Designing a nanobody against a lipoyl-binding domain-containing protein

The nanobody covers a patch of strands and loops on a lipoyl-binding domain-containing protein, where acidic side chains lie beside small hydrophobic surfaces and exposed backbone. All structures and outcomes here are computed predictions, not measurements, and real binding may differ.

Target: MSIKAPMAGKIITVLVQEGEKVELNQPVLVLEAMKMENDIVAQQDGTVKNILVKEGQMVKAGEELAEIA

Starting nanobody: EVQLVESGGGVVQPGGSLRLSCAASGFTFSMAFMYWYRQAAGIERELIASITKRGNTGYVDSVKGRFTISRDNSENTMYLQMNSLRAEDTGLYYCAARLVSGGGPIGRGSLYWGQGTLVTVSS

A model of the two together, with the target as the first chain:
């Protein structure tokens, strides 16, 4: 399952690493948009397969951020 | 009022051990994602360990195998067992809690910090 940016913004923090087990609603990334920090959460239990972004990276709405399996 | 109070810091020789505690109050501890951060002098605060509501743990590479995060929901307390300490582990260690609400891809939550407890590893 792909986690996608819900809006354009800047990746402030990556809270998980590849290979880490995650659970539904766990914060995985923090996205700064409209002068607010937004926790981007896992939509399912799983394992982080890939992290496709880095701290400081600008992203567009719909851009893939991470893969959970 | 949310409070996170760290304890257990101190001075220890390289190779030694310390156990940090984070006592929490003012929120439903069992619903929080809990974290340890550390800050060395002149460096930004860094995430070093995490524990989920269900007890799944994550660690940065520099502490894997040496540090163990755990939580006791009945005592509203999180722990960090630190073994095989090195000089580069010296710093201020912070407890943090992320409380997440909402049902969509964005968690609308609060981030809370403790005051920190100092760990000094020196020979």
């Amino acid at each position: 399952m792909s986690i996608k940016a819900p809006m354009a913004g800047k990746i402030i923090t990556v809270l998980v690493q590849e290979g880490e087990k995650v659970e539904l609603n766990q914060p995985v990334l923090v996205l700064e948009a409209m002068k607010m920090e937004n926790d981007i959460v896992a939509q399912q239990d799983g394992t982080v397969k890939n992290i496709l972004v880095k701290e400081g990276q600008m992203v567009k709405a719909g851009e893939e951020l991470a893969e959970i399996a | 009022e949310v409070q996170l109070v760290e304890s257990g810091g101190g001075v220890v020789q390289p190779g030694g051990s310390l156990r940090l505690s984070c006592a929490a109050s003012g929120f439903t501890f069992s619903m929080a994602f809990m974290y340890w951060y550390r800050q060395a002098a002149g460096i930004e605060r860094e995430l070093i360990a995490s524990i989920t509501k269900r007890g799944n743990t994550g660690y940065v590479d520099s502490v894997k195998g040496r540090f163990t995060i755990s939580r006791d929901n009945s005592e509203n307390t999180m722990y960090l067992q630190m073994n095989s300490l090195r000089a580069e582990d010296t710093g201020l260690y912070y407890c943090a809690a992320r409380l997440v609400s909402g049902g969509g891809p964005i968690g609308r939550g609060s981030l809370y910090w403790g005051q920190g407890t100092l760990v000094t590893v020196s020979s």

Numbering is sequential along each chain, not by an antibody scheme. Of the nanobody's binding loops, CDR1 lays Phe33 over target Pro27, CDR2 gathers around target Glu23, and CDR3 pairs with the strand containing target Asp39 and Val41. Mutated residues always belong to the nanobody, and each design builds on the best design so far, initially the starting sequence.

Design 1 has glycine in place of Asn56, histidine in place of Tyr59, aspartate in place of Gly104 and leucine in place of Ile106. It ranks lower. Asn56 rested against target Lys21, and Ile106 against target Pro6 and Asn38. The mutant cannot be placed reliably, so its contacts are unknown.

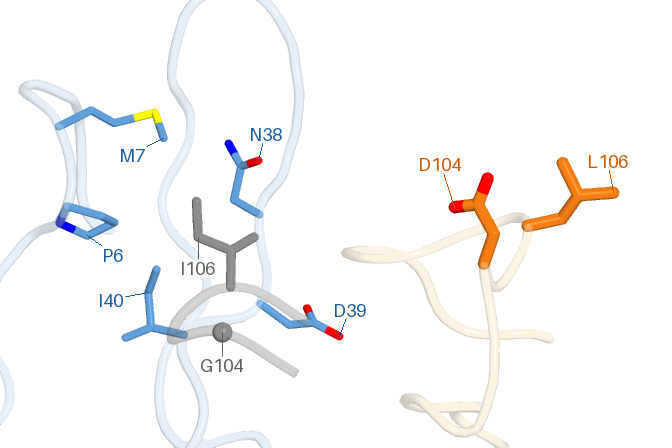
Leu106 and Asp104 are overlaid on the earlier pose near target Pro6 and Asn38, with old side chains gray, new ones orange and target residues blue. In every panel, a dashed line is a polar contact in that particular model; the text follows the consensus of the predictions, so the two can differ.

Design 2, with glutamine in place of both Phe33 and Arg54, aspartate in place of Ile106 and leucine in place of Gly107, ranks far lower. Its placement is uncertain, but it gives up the ring covering target Pro27 and the charge paired with target Asp45, both plausible costs.

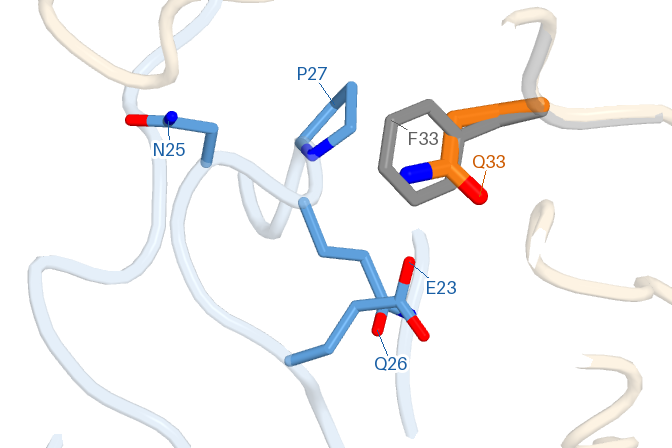
Gln33 is overlaid on the earlier pose near target Gln26 and Pro27.

Design 3 puts tryptophan in place of Arg54, valine in place of Gly58 and tyrosine in place of both Arg98 and Arg108. It underperforms badly in silico, with no dependable arrangement. Arg54 and Arg98 formed salt bridges to target Asp45 and Asp39, which neutral rings cannot reproduce.

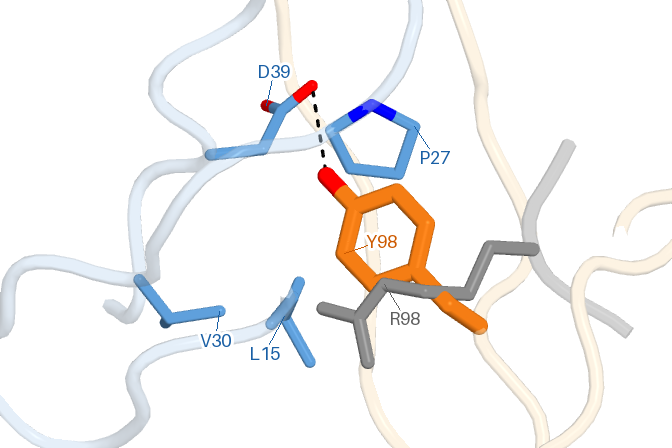
Tyr98 replaces arginine near target Leu15 and Asp39.

With arginine in place of both Lys53 and Asn56, valine in place of Gly104 and glycine in place of Arg108, design 4 comes out far behind in the prediction. Asn56 lay against target Lys21, where another positive charge may be unwelcome, though the new geometry is unresolved.

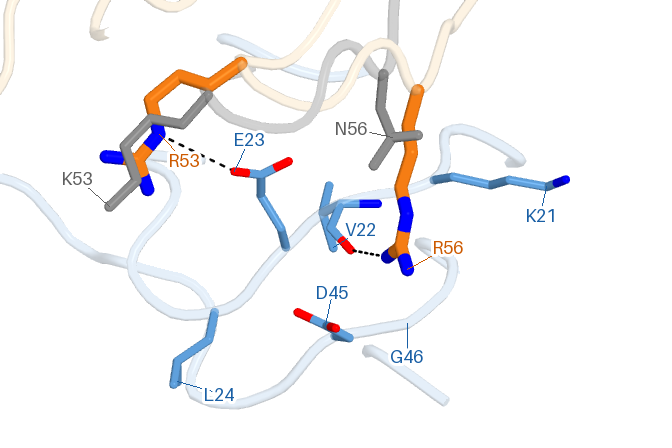
The new Arg56 and Arg53 appear with target Lys21 and Glu23.

Design 5 carries asparagine in place of both Phe33 and Lys53, histidine in place of Thr52 and threonine in place of Pro105. It ranks far lower and finds no clear position. Phe33 and Thr52 both met target Glu23, the latter through a hydrogen bond, so that fit may be disturbed.

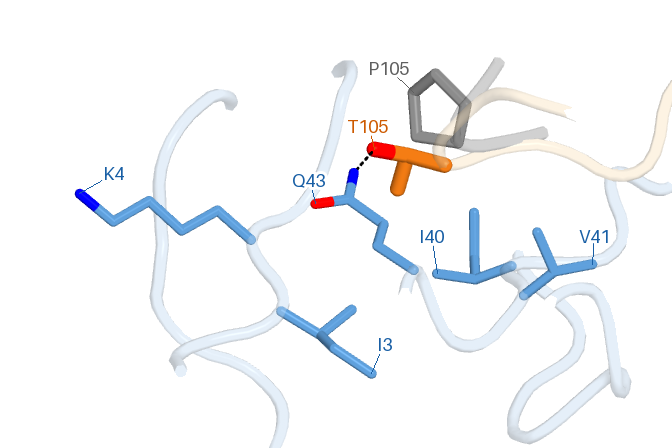
Thr105 replaces proline near target Val41 and Gln43.

Design 6 has tyrosine in place of Lys53, serine in place of Arg54, lysine in place of Asn56 and threonine in place of Pro105. It underperforms in silico. Its contacts are uncertain, but serine cannot keep the salt bridge to target Asp45, and proline's rigidity may have supported the backbone bond to target Val41.

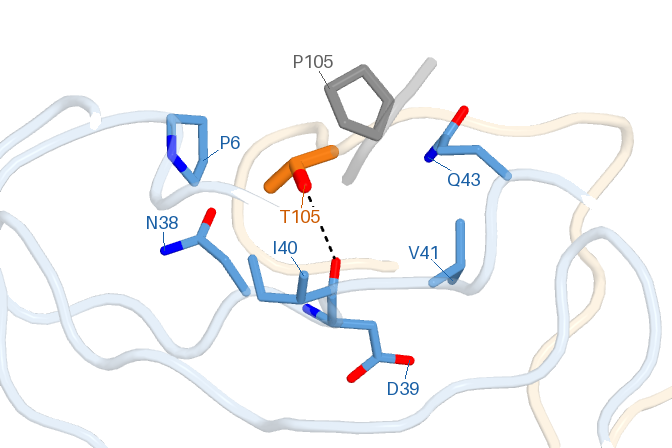
The new Thr105 appears with target Ile40, Val41 and Gln43.

Design 7 places serine in place of Phe33, phenylalanine in place of Tyr35, aspartate in place of Asn56 and isoleucine in place of Val100. It ranks far lower. Phe33 and Val100 both leaned on target Pro27, which serine would probably cover poorly, although no reliable structure confirms this.

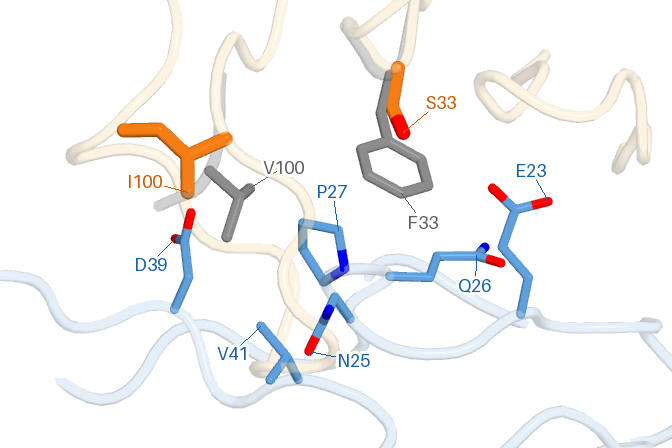
Ile100 and Ser33 are overlaid on the earlier pose near target Pro27.

With tryptophan in place of Thr52, histidine in place of Arg54, tyrosine in place of Gly58 and valine in place of Arg98, design 8 falls far behind in the prediction. Its position is unsettled. Losing the bridging arginines could be responsible, as could crowding target Glu23 with tryptophan.

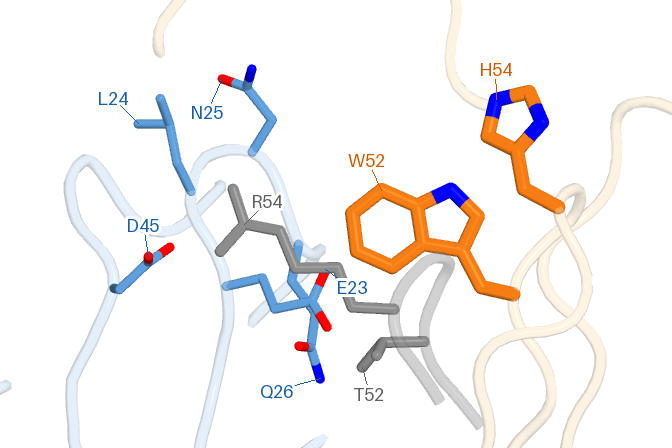
The new Trp52 and His54 appear with target Glu23 and Asp45.

Design 9 has serine in place of Thr52, alanine in place of Gly107, proline in place of Arg108 and serine in place of Gly109. It ranks far higher. Gly109 had no lasting contact, whereas Ser109 pairs its backbone with target Glu37 and adds hydrogen bonds to the backbone there and to target Asp39. Ala107 keeps the backbone bond to target Asp39, Ser52 still bonds to target Glu23, and Pro108 only grazes the strand. Nanobody Ile106 also gains contact with target Ile40. A stiffer loop with longer strand pairing is a likely explanation, though no mutation is tested alone. All four carry forward in the new best design so far.

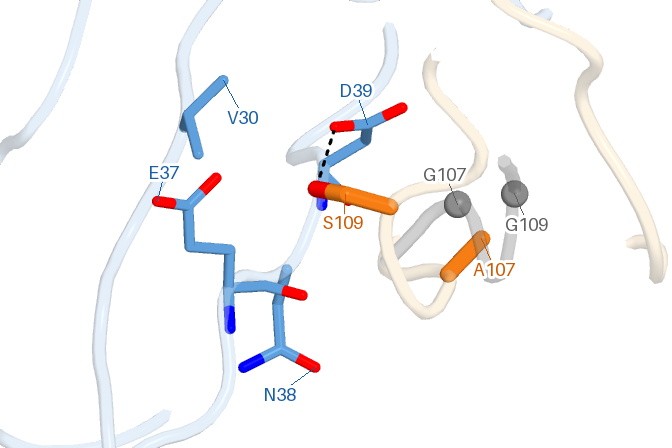
Ser109 and Ala107 appear near target Glu37 and Asp39, with the old binder overlaid on the new pose.

Design 10 puts asparagine in place of Tyr59, histidine in place of Arg98, threonine in place of Pro105 and leucine in place of Ile106. It underperforms heavily in silico and cannot be positioned with confidence. Arg98 spanned target Leu15, Pro27 and Asp39, probably too much for a shorter, mostly neutral histidine.

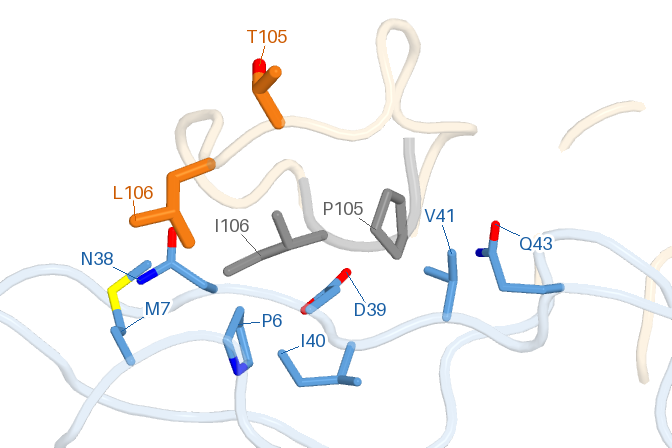
Leu106 and Thr105 are overlaid on the earlier pose near target Pro6 and Val41.

Design 11, with threonine in place of Ser52, arginine in place of Lys53, isoleucine in place of Pro105 and glycine in place of Ala107, ranks far lower. The contacts do not explain this: the backbone bonds to target Val41 and Asp39 survive, and Arg53 gains a salt bridge to target Glu23. Losing proline and alanine may loosen CDR3.

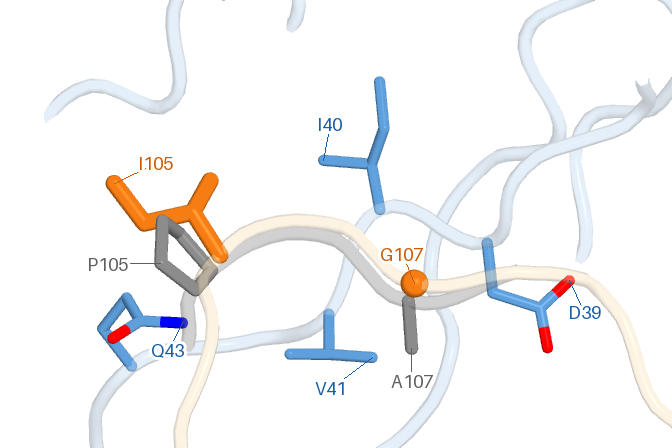
The new Ile105 and Gly107 appear with target Asp39 and Val41.

Design 12 carries arginine in place of Asn56, tyrosine in place of Pro105, glycine in place of Ala107 and glutamate in place of Ser109. It comes out far behind in the prediction, with no trustworthy placement. Ser109 hydrogen-bonded to target Glu37 and Asp39, acidic residues that would probably repel glutamate.

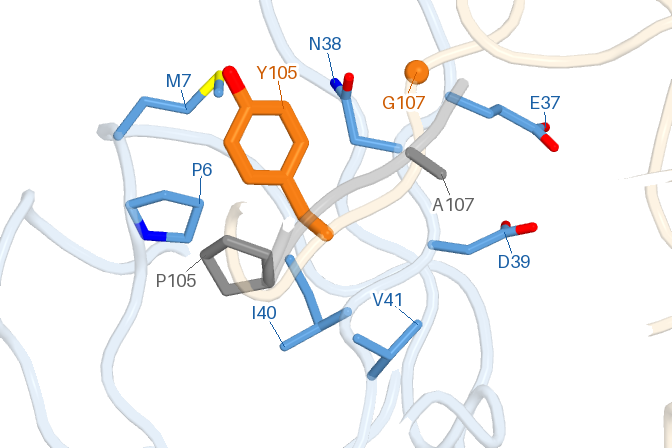
The new Tyr105 and Gly107 appear with target Pro6, Asp39 and Val41.

With tyrosine in place of Ser50, arginine in place of Lys53, histidine in place of Arg54 and aspartate in place of Asn56, design 13 ranks far lower. Tyr50 reaches target Val16 and Glu20, while Arg53 and Asp56 form salt bridges to target Glu23 and Lys21. However, the bridge to target Asp45 disappears and Asp56 sits near the like charge of target Glu23, which may outweigh those gains.

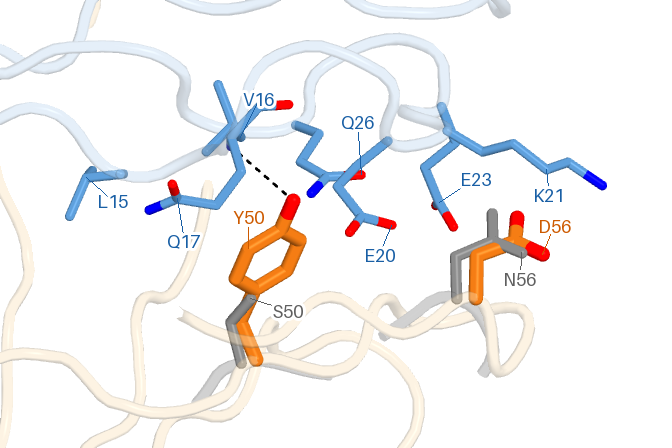
The new Tyr50 and Asp56 appear with target Glu20, Lys21 and Glu23.

Design 14 has tryptophan in place of Tyr35, tyrosine in place of Arg54, aspartate in place of Val100 and phenylalanine in place of Ser109. It greatly underperforms in silico. Its geometry is unclear, but aspartate seems ill suited to valine's spot on target Pro27, and phenylalanine lacks serine's hydrogen-bonding hydroxyl.

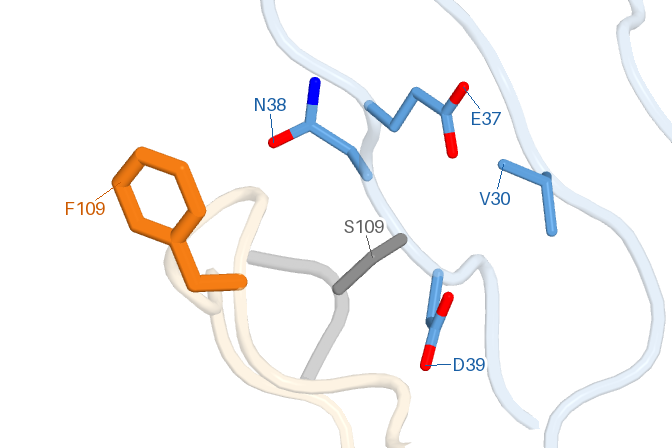
Phe109 is overlaid on the earlier pose near target Glu37 and Asp39.

Design 15 puts asparagine in place of Ser50, isoleucine in place of Val100, arginine in place of Gly104 and methionine in place of Pro108. It ranks far lower, without a reliable placement. Only Val100 had substantial contact, with target Pro27, so contacts explain little. The glycine and proline may help shape the loop.

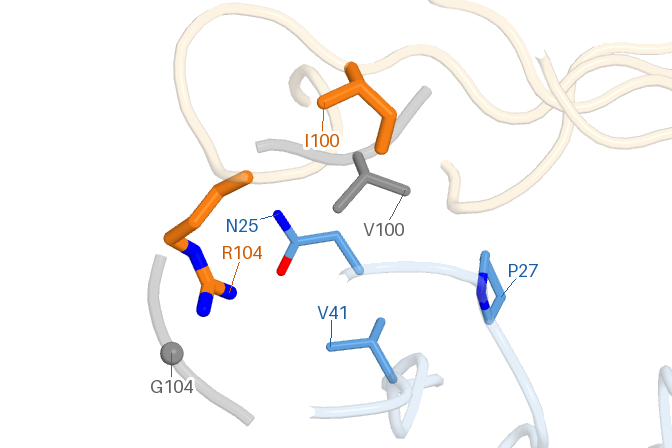
Arg104 and Ile100 are overlaid on the earlier pose near target Pro27 and Val41.

Design 16, with serine in place of Met31, arginine in place of Lys53, threonine in place of Ser109 and alanine in place of Leu111, comes out ahead in the prediction. Lys53 simply rested against target Glu23, whereas Arg53 forms a salt bridge with it and bonds to the backbone of target Leu24. Thr109 still bonds to target Glu37 and Asp39, and nanobody Tyr35 settles against target Leu15, while Arg98 leaves target Pro27. Nanobody positions 31 and 111 make no persistent contact before or after. Arg53 may help, but it also appeared in lower-ranking designs, so the credit belongs to the set. This becomes the best design so far.

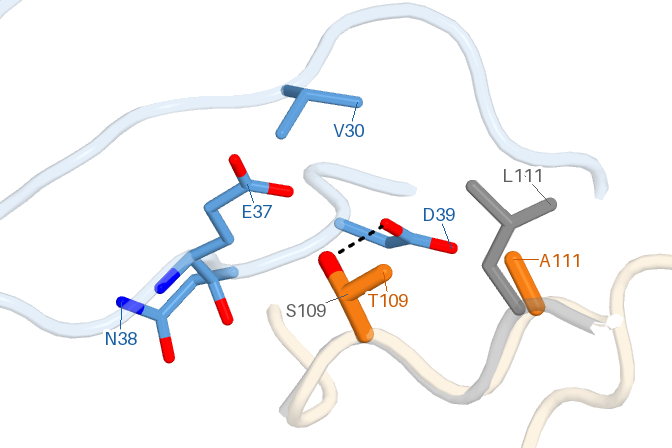
The new Thr109 and Ala111 appear with target Glu37 and Asp39.

Design 17 carries phenylalanine in place of Arg54, tryptophan in place of Asn56, arginine in place of Val100 and lysine in place of Ala107. It ranks far lower. Trp56 covers more surface than asparagine did, but Phe54 loses the salt bridge to target Asp45, and Arg100 loses valine's close fit with target Pro27 and Val41. The added bulk apparently cannot compensate.

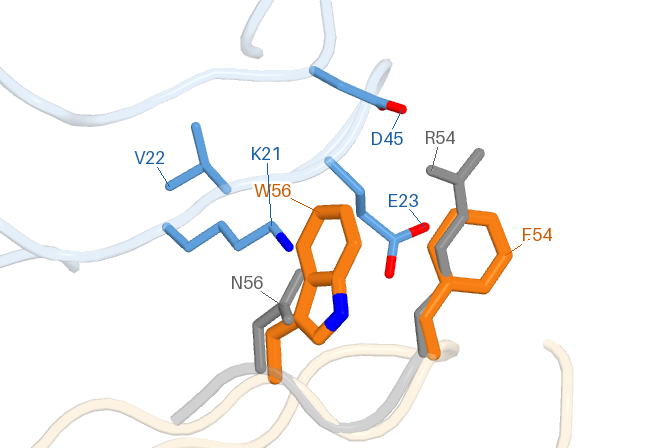
The new Trp56 and Phe54 appear with target Lys21, Glu23 and Asp45.

Design 18 has threonine in place of Ser52, arginine in place of Gly58 and valine in place of both Gly104 and Ile106. It falls far behind in the prediction. Arg58 gains a salt bridge to target Glu20, but nanobody Ser50 loses its hydrogen bond there. The shorter Val106 no longer reaches target Ile40, and nanobody Tyr35 and Leu47 leave target Leu15. The lost hydrophobic contact may cost more than the new charge pair returns.

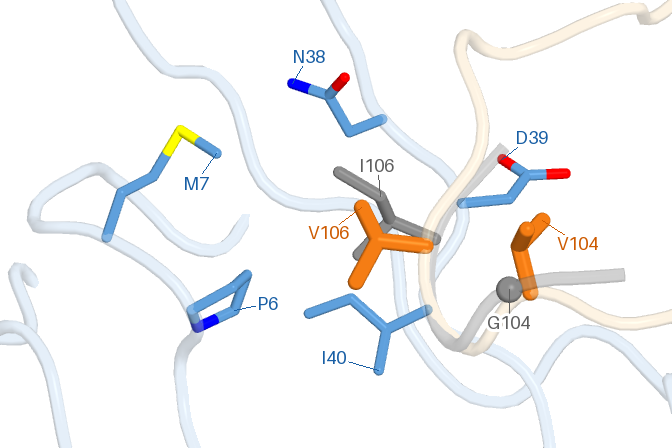
The new Val106 and Val104 appear with target Pro6, Asn38 and Ile40.

The best overall is design 16, which ranks far above the start and has a confidently predicted interface. It retains Ser31, Ser52, Arg53, Ala107, Pro108, Thr109 and Ala111 as its mutations.

Final nanobody: EVQLVESGGGVVQPGGSLRLSCAASGFTFSSAFMYWYRQAAGIERELIASISRRGNTGYVDSVKGRFTISRDNSENTMYLQMNSLRAEDTGLYYCAARLVSGGGPIAPTSAYWGQGTLVTVSS

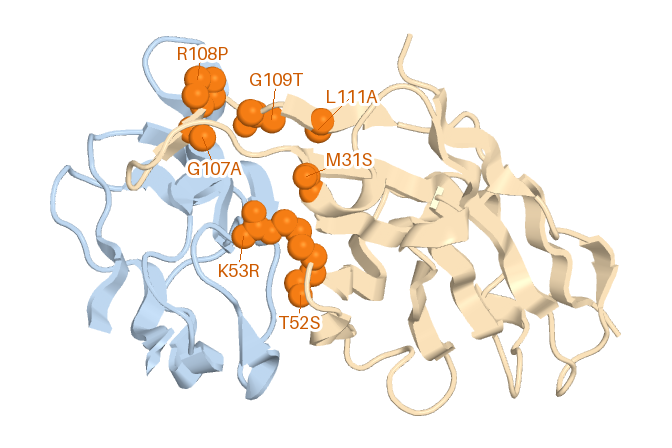
The final complex shows the target in pale blue, the nanobody in pale orange and the mutated side chains as orange spheres.

The predictions favor a binder whose CDR3 backbone pairs with target Glu37, Asp39 and Val41. That pairing runs through nanobody Pro105, Ala107 and a small hydroxyl residue, serine or threonine, at 109, perhaps steadied by Pro108. They also favor arginines at nanobody positions 53, 54 and 98, facing target Glu23, Asp45 and Asp39 respectively, with a small hydrogen-bonding serine at 52. Hydrophobic side chains complete the modelled fit: Phe33 and Val100 on target Pro27, Tyr35 and Leu47 on target Leu15, and Ile106 against target Pro6 and Ile40.

Because the mutations came in groups, each preference is an inference. The predictions disfavor designs that remove Arg54 or Arg98, put polar residues at nanobody positions 33, 100 or 106, bring acids near the target's acids, or replace the CDR3 prolines. They favor preserving this fit over trading parts of it for bulkier side chains or new salt bridges elsewhere.